# Shaping a nanobody against a Rieske domain protein

The target is a Rieske domain-containing protein from Gammaproteobacteria, or possibly one domain of it. Its binding site combines strands bearing several hydrophobic side chains with loops rich in acidic ones.

Target sequence: MTADQNWTNICALQDLPCDAGVAALLHADTPEETQIALFRTRDDAVYAISNFDPFSEANVLARGILCSIGEQLAVASPVLKEHFDLSTGQCFEDENVSIATFPVKIADGNVLIAA

Starting nanobody: QVQLVESGGGLVQAGGSLRLSCAASGNISSFNVMGWYRQTPGSQRELVATIWAYKGDFAGNTNYVDSVKGRFTISGDNAKNTVYLQMSSLKPEDTAVYYCNLNPIYGGRPTADGYWGQGTQVTVSS

Predicted starting complex, target first:
Amino acid sequence: MTADQNWTNICALQDLPCDAGVAALLHADTPEETQIALFRTRDDAVYAISNFDPFSEANVLARGILCSIGEQLAVASPVLKEHFDLSTGQCFEDENVSIATFPVKIADGNVLIAA
Amino acid sequence: QVQLVESGGGLVQAGGSLRLSCAASGNISSFNVMGWYRQTPGSQRELVATIWAYKGDFAGNTNYVDSVKGRFTISGDNAKNTVYLQMSSLKPEDTAVYYCNLNPIYGGRPTADGYWGQGTQVTVSS
């Protein structure tokens, strides 16, 4: 059983500001088009999650504020302020809610997303 | 105003158990995370466990520092405005003053807007 991942080059790493989000599109102009939010931390780790906030029903998470407590890293929605774990997509405030996350790798200075 | 009162600390032999309580008074509906921290002399307070909340209902996501994972459990009793830390399989290195913290965090990290209890001593003898 082998599942190949399709990696899409989204941007150069240097195009991402540290500690802020950027919105991007996966599979643009197809039925699978998906708006994602990218976050780069100061150690150059990059996280990719759905940009859609299920509580406000809007594509806003790239505009959220990064939050850390202990080893948990999350984004707080700019609209309703709930927090989503950047690694798992789990909402911290409501265990029944999660959002999609996407594998990320950095290759030759570029950010690649698997979808 | 919110006040936090910890209780349940004490002296216990290694391998034993304790249950810490953090009772909150006042309106806690604007706060979304409670954490247990611990501190030994000469060190900064370290995070032990967190429990997240929606409008004062502390039944959200929990997380633990690796050194206590599997041994400690954080939980809430919303009827009593109380969060618990059940500590099992205690080790001498768990000896510390334990503090609870209630914070209205929105982005960033815990802020001065949070509240701390007075602390409760846990001493684990070998």

Residues are numbered sequentially along each chain, without an antibody numbering scheme. All structures and binding effects here are computed rather than measured. Each trial modifies the parent, the best design so far, and its changes are kept only if predicted affinity increases.

## CDR3 and the neighbouring binding loops

Trial 1 changes Arg109 to Ser in the nanobody's CDR3, where the arginine just grazes target Ser68. Predicted affinity decreases. The variant has no reliable binding position, and so faint a contact does not explain the loss.

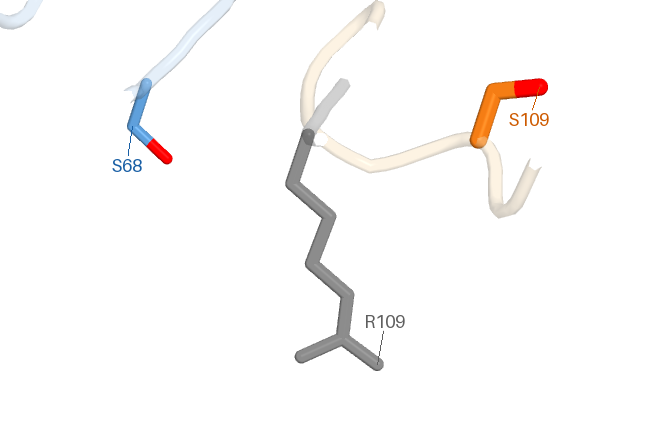
Arg109 to Ser beside target Ser68, with the old side chain gray, the new one orange and the target blue. Here and below, any dashes link polar atoms that lie close in one sampled model; some don't hold up in repeat predictions, and the text doesn't count them.

Trial 2 combines Tyr54 to Lys in CDR2 with Gly108 to Ser. The tyrosine rests against target Glu93, while the glycine forms backbone hydrogen bonds with target Leu66 and Ser68. The pair decreases predicted affinity and leaves the placement uncertain. Lysine may be a poor substitute for the ring, or serine may disturb the backbone pairing.

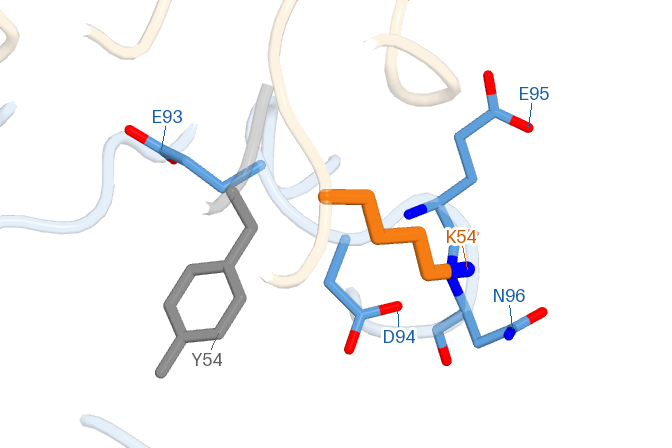
Tyr54 to Lys near target Glu93, Asp94 and Glu95.

Trial 3 changes Ile105 to Val and Gly107 to Tyr. Both original residues brush target Cys67 and His83, and the glycine also skims Ile65, Leu66 and Ala76. Predicted affinity decreases, with no dependable complex to show why.

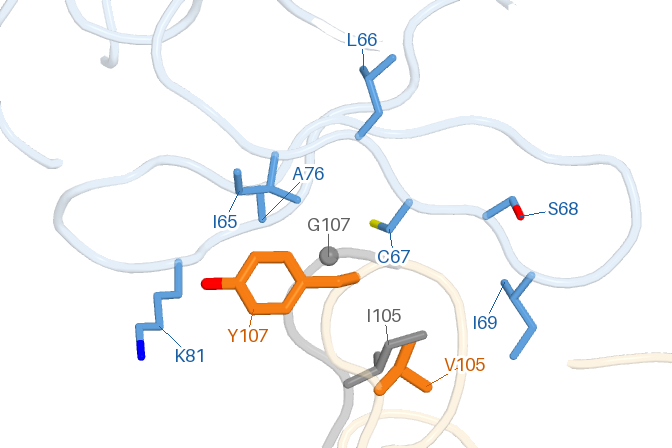
Ile105 to Val and Gly107 to Tyr along target Ile65 through Ile69.

Trial 4 pairs Phe31 to Tyr in CDR1 with Gly107 to Tyr. Phe31 has no consistent target contact, and Gly107 has only glancing ones. Predicted affinity increases, making this the parent.

The nanobody shifts on the target. Tyr31 now lies against target His83, while Tyr107 hydrogen-bonds to that histidine and covers target Ile65 and Cys67. Binder Asn103 gains contact with target Ile69 and Gly70 as binder Leu47 leaves Ile69. Framework Asn61 trades hydrogen bonds with target Gln72 and Phe92 for contact with Glu95. Tyrosines, each offering a ring and a hydroxyl, plausibly suit this mixed nonpolar and polar patch.

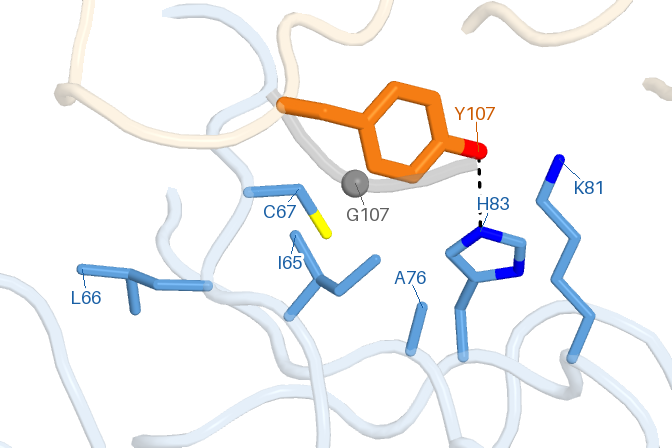
Gly107 to Tyr among target Ile65, Cys67 and His83.

## Around target Phe92 and the Ser68 strand

Trial 5 changes Trp52 to Gln in CDR2 and Pro104 to Leu. The tryptophan sits against target Phe92, and the proline lightly meets target Ser68, Ile69 and Gly70. Predicted affinity decreases sharply, and no clear binding mode emerges. Lost aromatic packing or a less constrained CDR3 could be responsible.

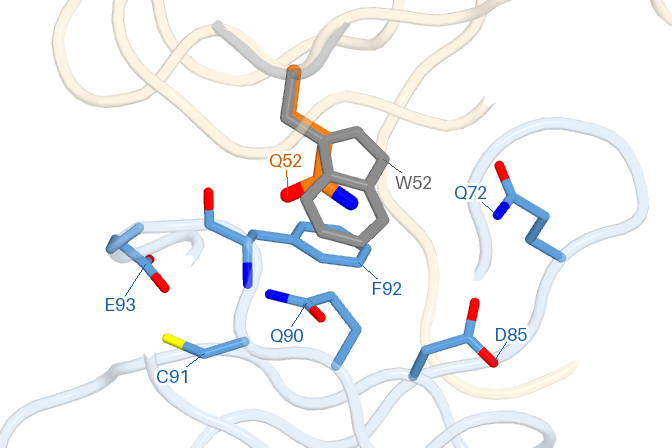
Trp52 to Gln near target Cys91, Phe92 and Glu93.

In trial 6, the changes are Tyr106 to Arg and Pro110 to Arg. Tyr106 pairs its backbone with that of target Ser68, and Pro110 leans on target Leu66 and Leu73. A large decrease in predicted affinity follows, without a trustworthy pose. Two more positive charges near binder Arg109 may unsettle the loop, though either change alone could be at fault.

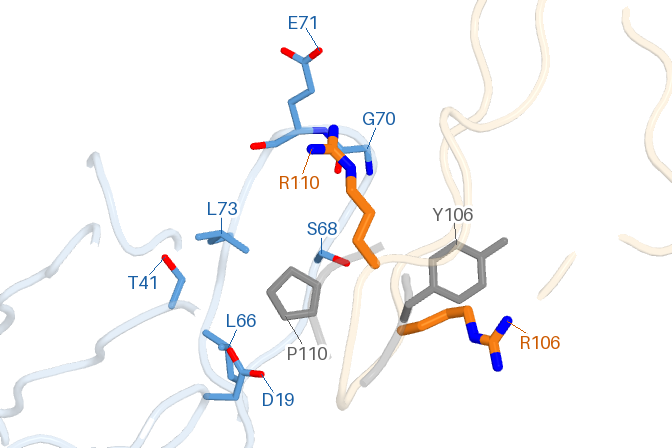
Tyr106 to Arg and Pro110 to Arg near target Leu66, Ser68 and Leu73.

Trial 7 changes Tyr107 to Phe and Thr111 to Arg. Tyr107 contacts target Ile65 and Cys67 and hydrogen-bonds to His83; Thr111 makes a backbone hydrogen bond to target Ser68. Predicted affinity decreases greatly, and the complex is poorly defined. Removing the hydroxyl probably costs the histidine bond, but the arginine's effect cannot be separated.

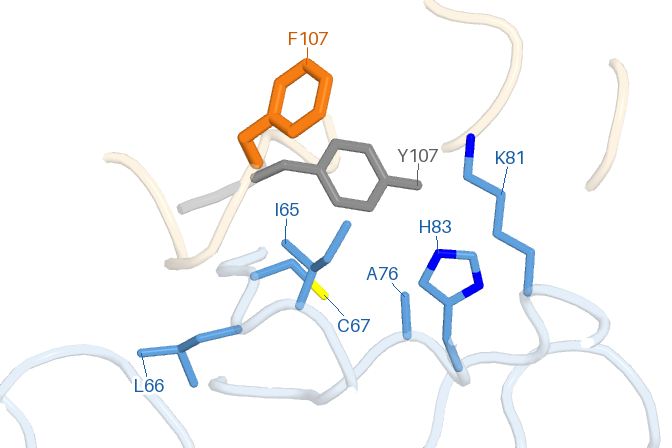
Tyr107 to Phe beside target Ile65, Cys67 and His83.

Trial 8 changes only Ile105 to Val, shortening a side chain that now touches target Cys67, Ile69 and His83. Predicted affinity increases, and the valine is kept.

Val105 retains the Cys67 and Ile69 contacts but releases His83. Binder Tyr31 reaches target Lys81, Val33 meets target Phe92, and Asn61 regains its backbone bond with Phe92, while Pro110 leaves target Leu66. The smaller side chain may let its neighbours settle closer. This design differs from that of trial 3 only by Tyr31, so that tyrosine matters in this combination.

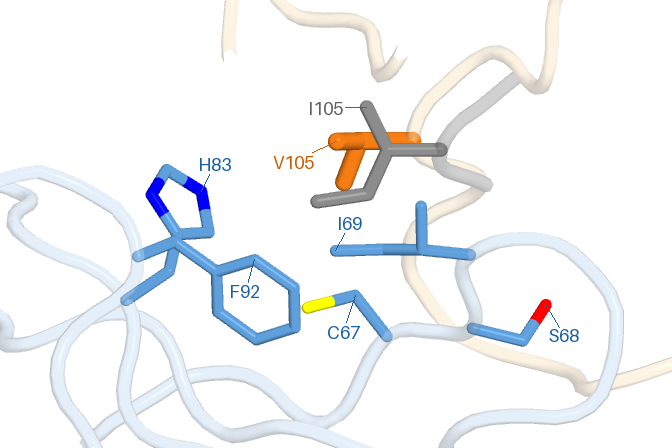
Ile105 to Val among target Cys67, Ile69 and His83.

## The surface around target Ile69 and His83

Trial 9 changes Asn103 to Glu, where the asparagine lies against target Ile69 and Gly70. Predicted affinity decreases steeply, with no convincing placement. A longer, charged side chain is probably costly to bury against residues that offer no countercharge.

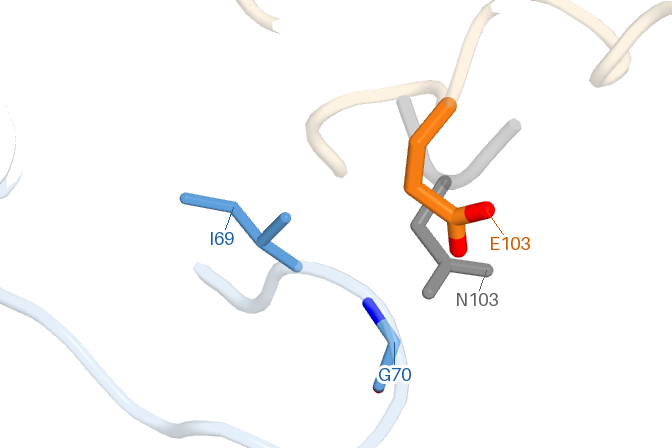
Asn103 to Glu beside target Ile69 and Gly70.

Trial 10 combines Trp52 to Asp with Asn103 to Phe. In this parent, Trp52 spans target Ile69, His83, Phe92 and Glu93, while Asn103 meets Ile69 and Gly70. The result is a large decrease in predicted affinity, and the new contacts are unresolved. Aspartate removes a broad ring and may repel Glu93, while phenylalanine may be too bulky.

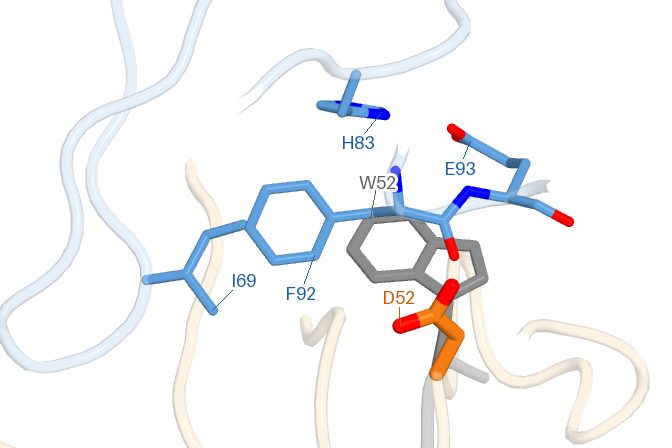
Trp52 to Asp among target Ile69, His83, Phe92 and Glu93.

Trial 11 changes Tyr31 to Asp and Tyr107 to Val. Both tyrosines engage target Lys81 and His83, and Tyr107 also covers Ile65 and Cys67. Predicted affinity decreases markedly, leaving no credible pose. Any attraction between aspartate and Lys81 apparently cannot make up for losing both rings.

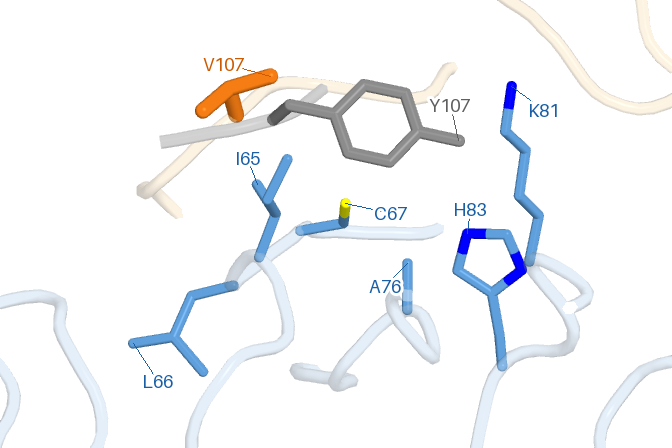
Tyr107 to Val near target Ile65, Cys67, Lys81 and His83.

Trial 12 makes the single change Trp52 to Arg, replacing the ring that contacts target Ile69, His83, Phe92 and Glu93. Predicted affinity decreases sharply, and the binder cannot be reliably placed. Although arginine could complement Glu93, this surface seems to need tryptophan's broad aromatic face more.

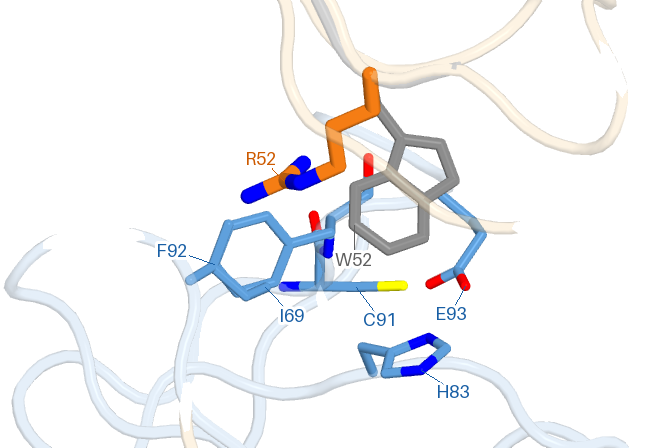
Trp52 to Arg among target Ile69, His83, Phe92 and Glu93.

## Along the target from Ile65 to Gly70

Trial 13 changes Tyr106 to Phe and Gly108 to Arg, at residues whose backbones pair with target Ser68 and Leu66, respectively. Predicted affinity decreases. Both pairings survive, and Arg108 adds contact with target Ile65, so the contacts leave the loss unexplained.

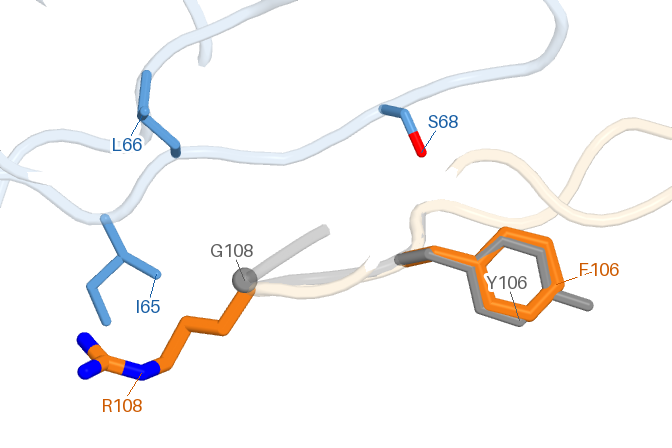
Tyr106 to Phe and Gly108 to Arg beside target Ile65, Leu66 and Ser68.

Trial 14 joins Val33 to Arg with Pro104 to Ile. The valine nestles against target Ile69 and Phe92, and the proline grazes target Ser68 and Ile69. Predicted affinity decreases greatly, with no well-defined complex. Arginine may fit badly against these hydrophobic residues, or CDR3 may depend on proline's rigidity.

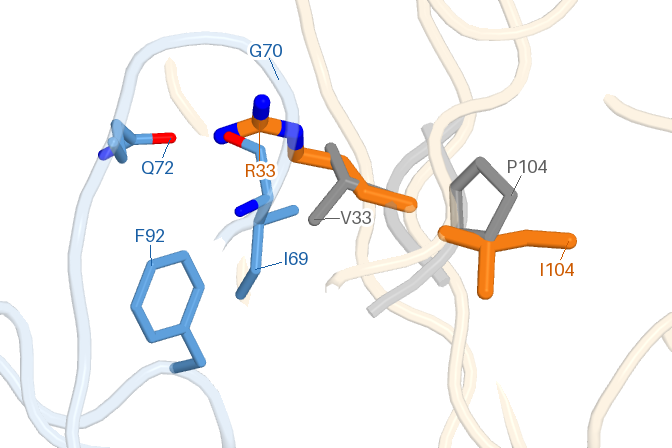
Val33 to Arg and Pro104 to Ile near target Ile69, Gly70 and Phe92.

Trial 15 changes Lys55 to Asn and Pro110 to Arg. Lys55, in CDR2, has no persistent target contact, and Pro110 rests on target Leu73. Predicted affinity increases, and both changes pass into the parent.

Asn55 also lacks a steady partner. Arg110 makes a backbone hydrogen bond to target Ser68, and binder Trp52 loses contact with target Ile69. Replacing proline may free the backbone for this bond, although Asn55 could contribute indirectly. Because Arg110 is tolerated here, suspicion in trial 6 shifts toward Arg106 or the combination.

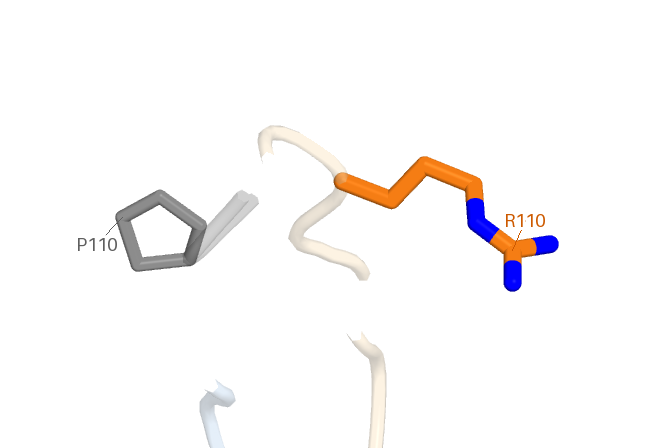
Pro110 to Arg, with no target residue near enough to be drawn.

Trial 16 applies Asn103 to Glu to this parent, in which the asparagine still touches target Ile69 and Gly70. Predicted affinity again decreases steeply, without a dependable pose. The repeat suggests a local mismatch of charge or size.

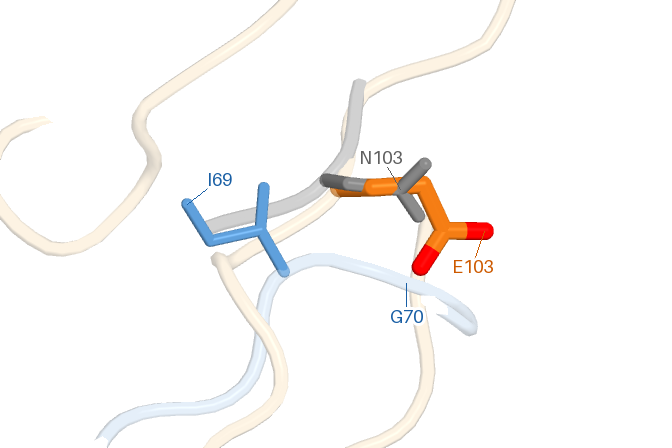
Asn103 to Glu next to target Ile69 and Gly70.

## The whole interface

The best design comes from trial 15 and carries Phe31 to Tyr, Lys55 to Asn, Ile105 to Val, Gly107 to Tyr and Pro110 to Arg. Its predicted affinity is far above that of the starting nanobody, though the modelled interface is only moderately certain.

Final sequence: QVQLVESGGGLVQAGGSLRLSCAASGNISSYNVMGWYRQTPGSQRELVATIWAYNGDFAGNTNYVDSVKGRFTISGDNAKNTVYLQMSSLKPEDTAVYYCNLNPVYYGRRTADGYWGQGTQVTVSS

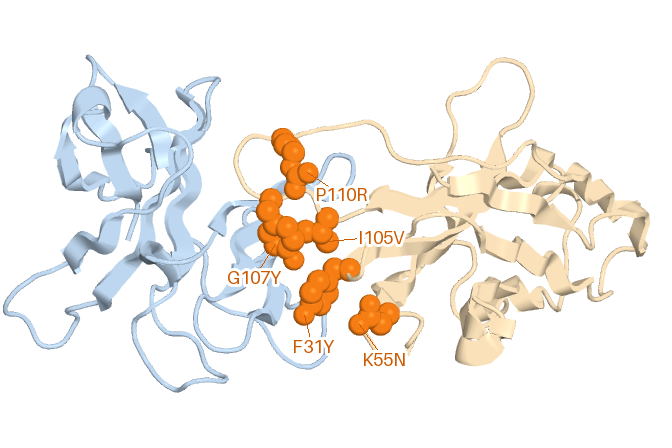
The final complex, with the target pale blue, the binder pale orange and the changed side chains as orange spheres.

The predictions favor a CDR3 that runs along the target strand, with backbone hydrogen bonds from binder positions 106 and 110 to Ser68 and from 108 to Leu66. They also favor aromatic rings around target His83: binder Tyr31, the hydrogen-bonding Tyr107, and Trp52, which extends to target Phe92 and Glu93. Against target Ile69, the preferred binder side chains are compact and neutral: Val33, Asn103 and Val105. Framework Asn61 adds backbone pairing with target Phe92.

The clearest things to avoid in the binder are glutamate at 103 and arginine at 52, each tested alone. Arg109 is also preferred over serine, although it ends up against both Asp19 and the like-charged Arg42 of the target. Replacing binder Pro104, Tyr106, Tyr107 or Gly108 looks unfavorable too, but that evidence comes only from paired changes.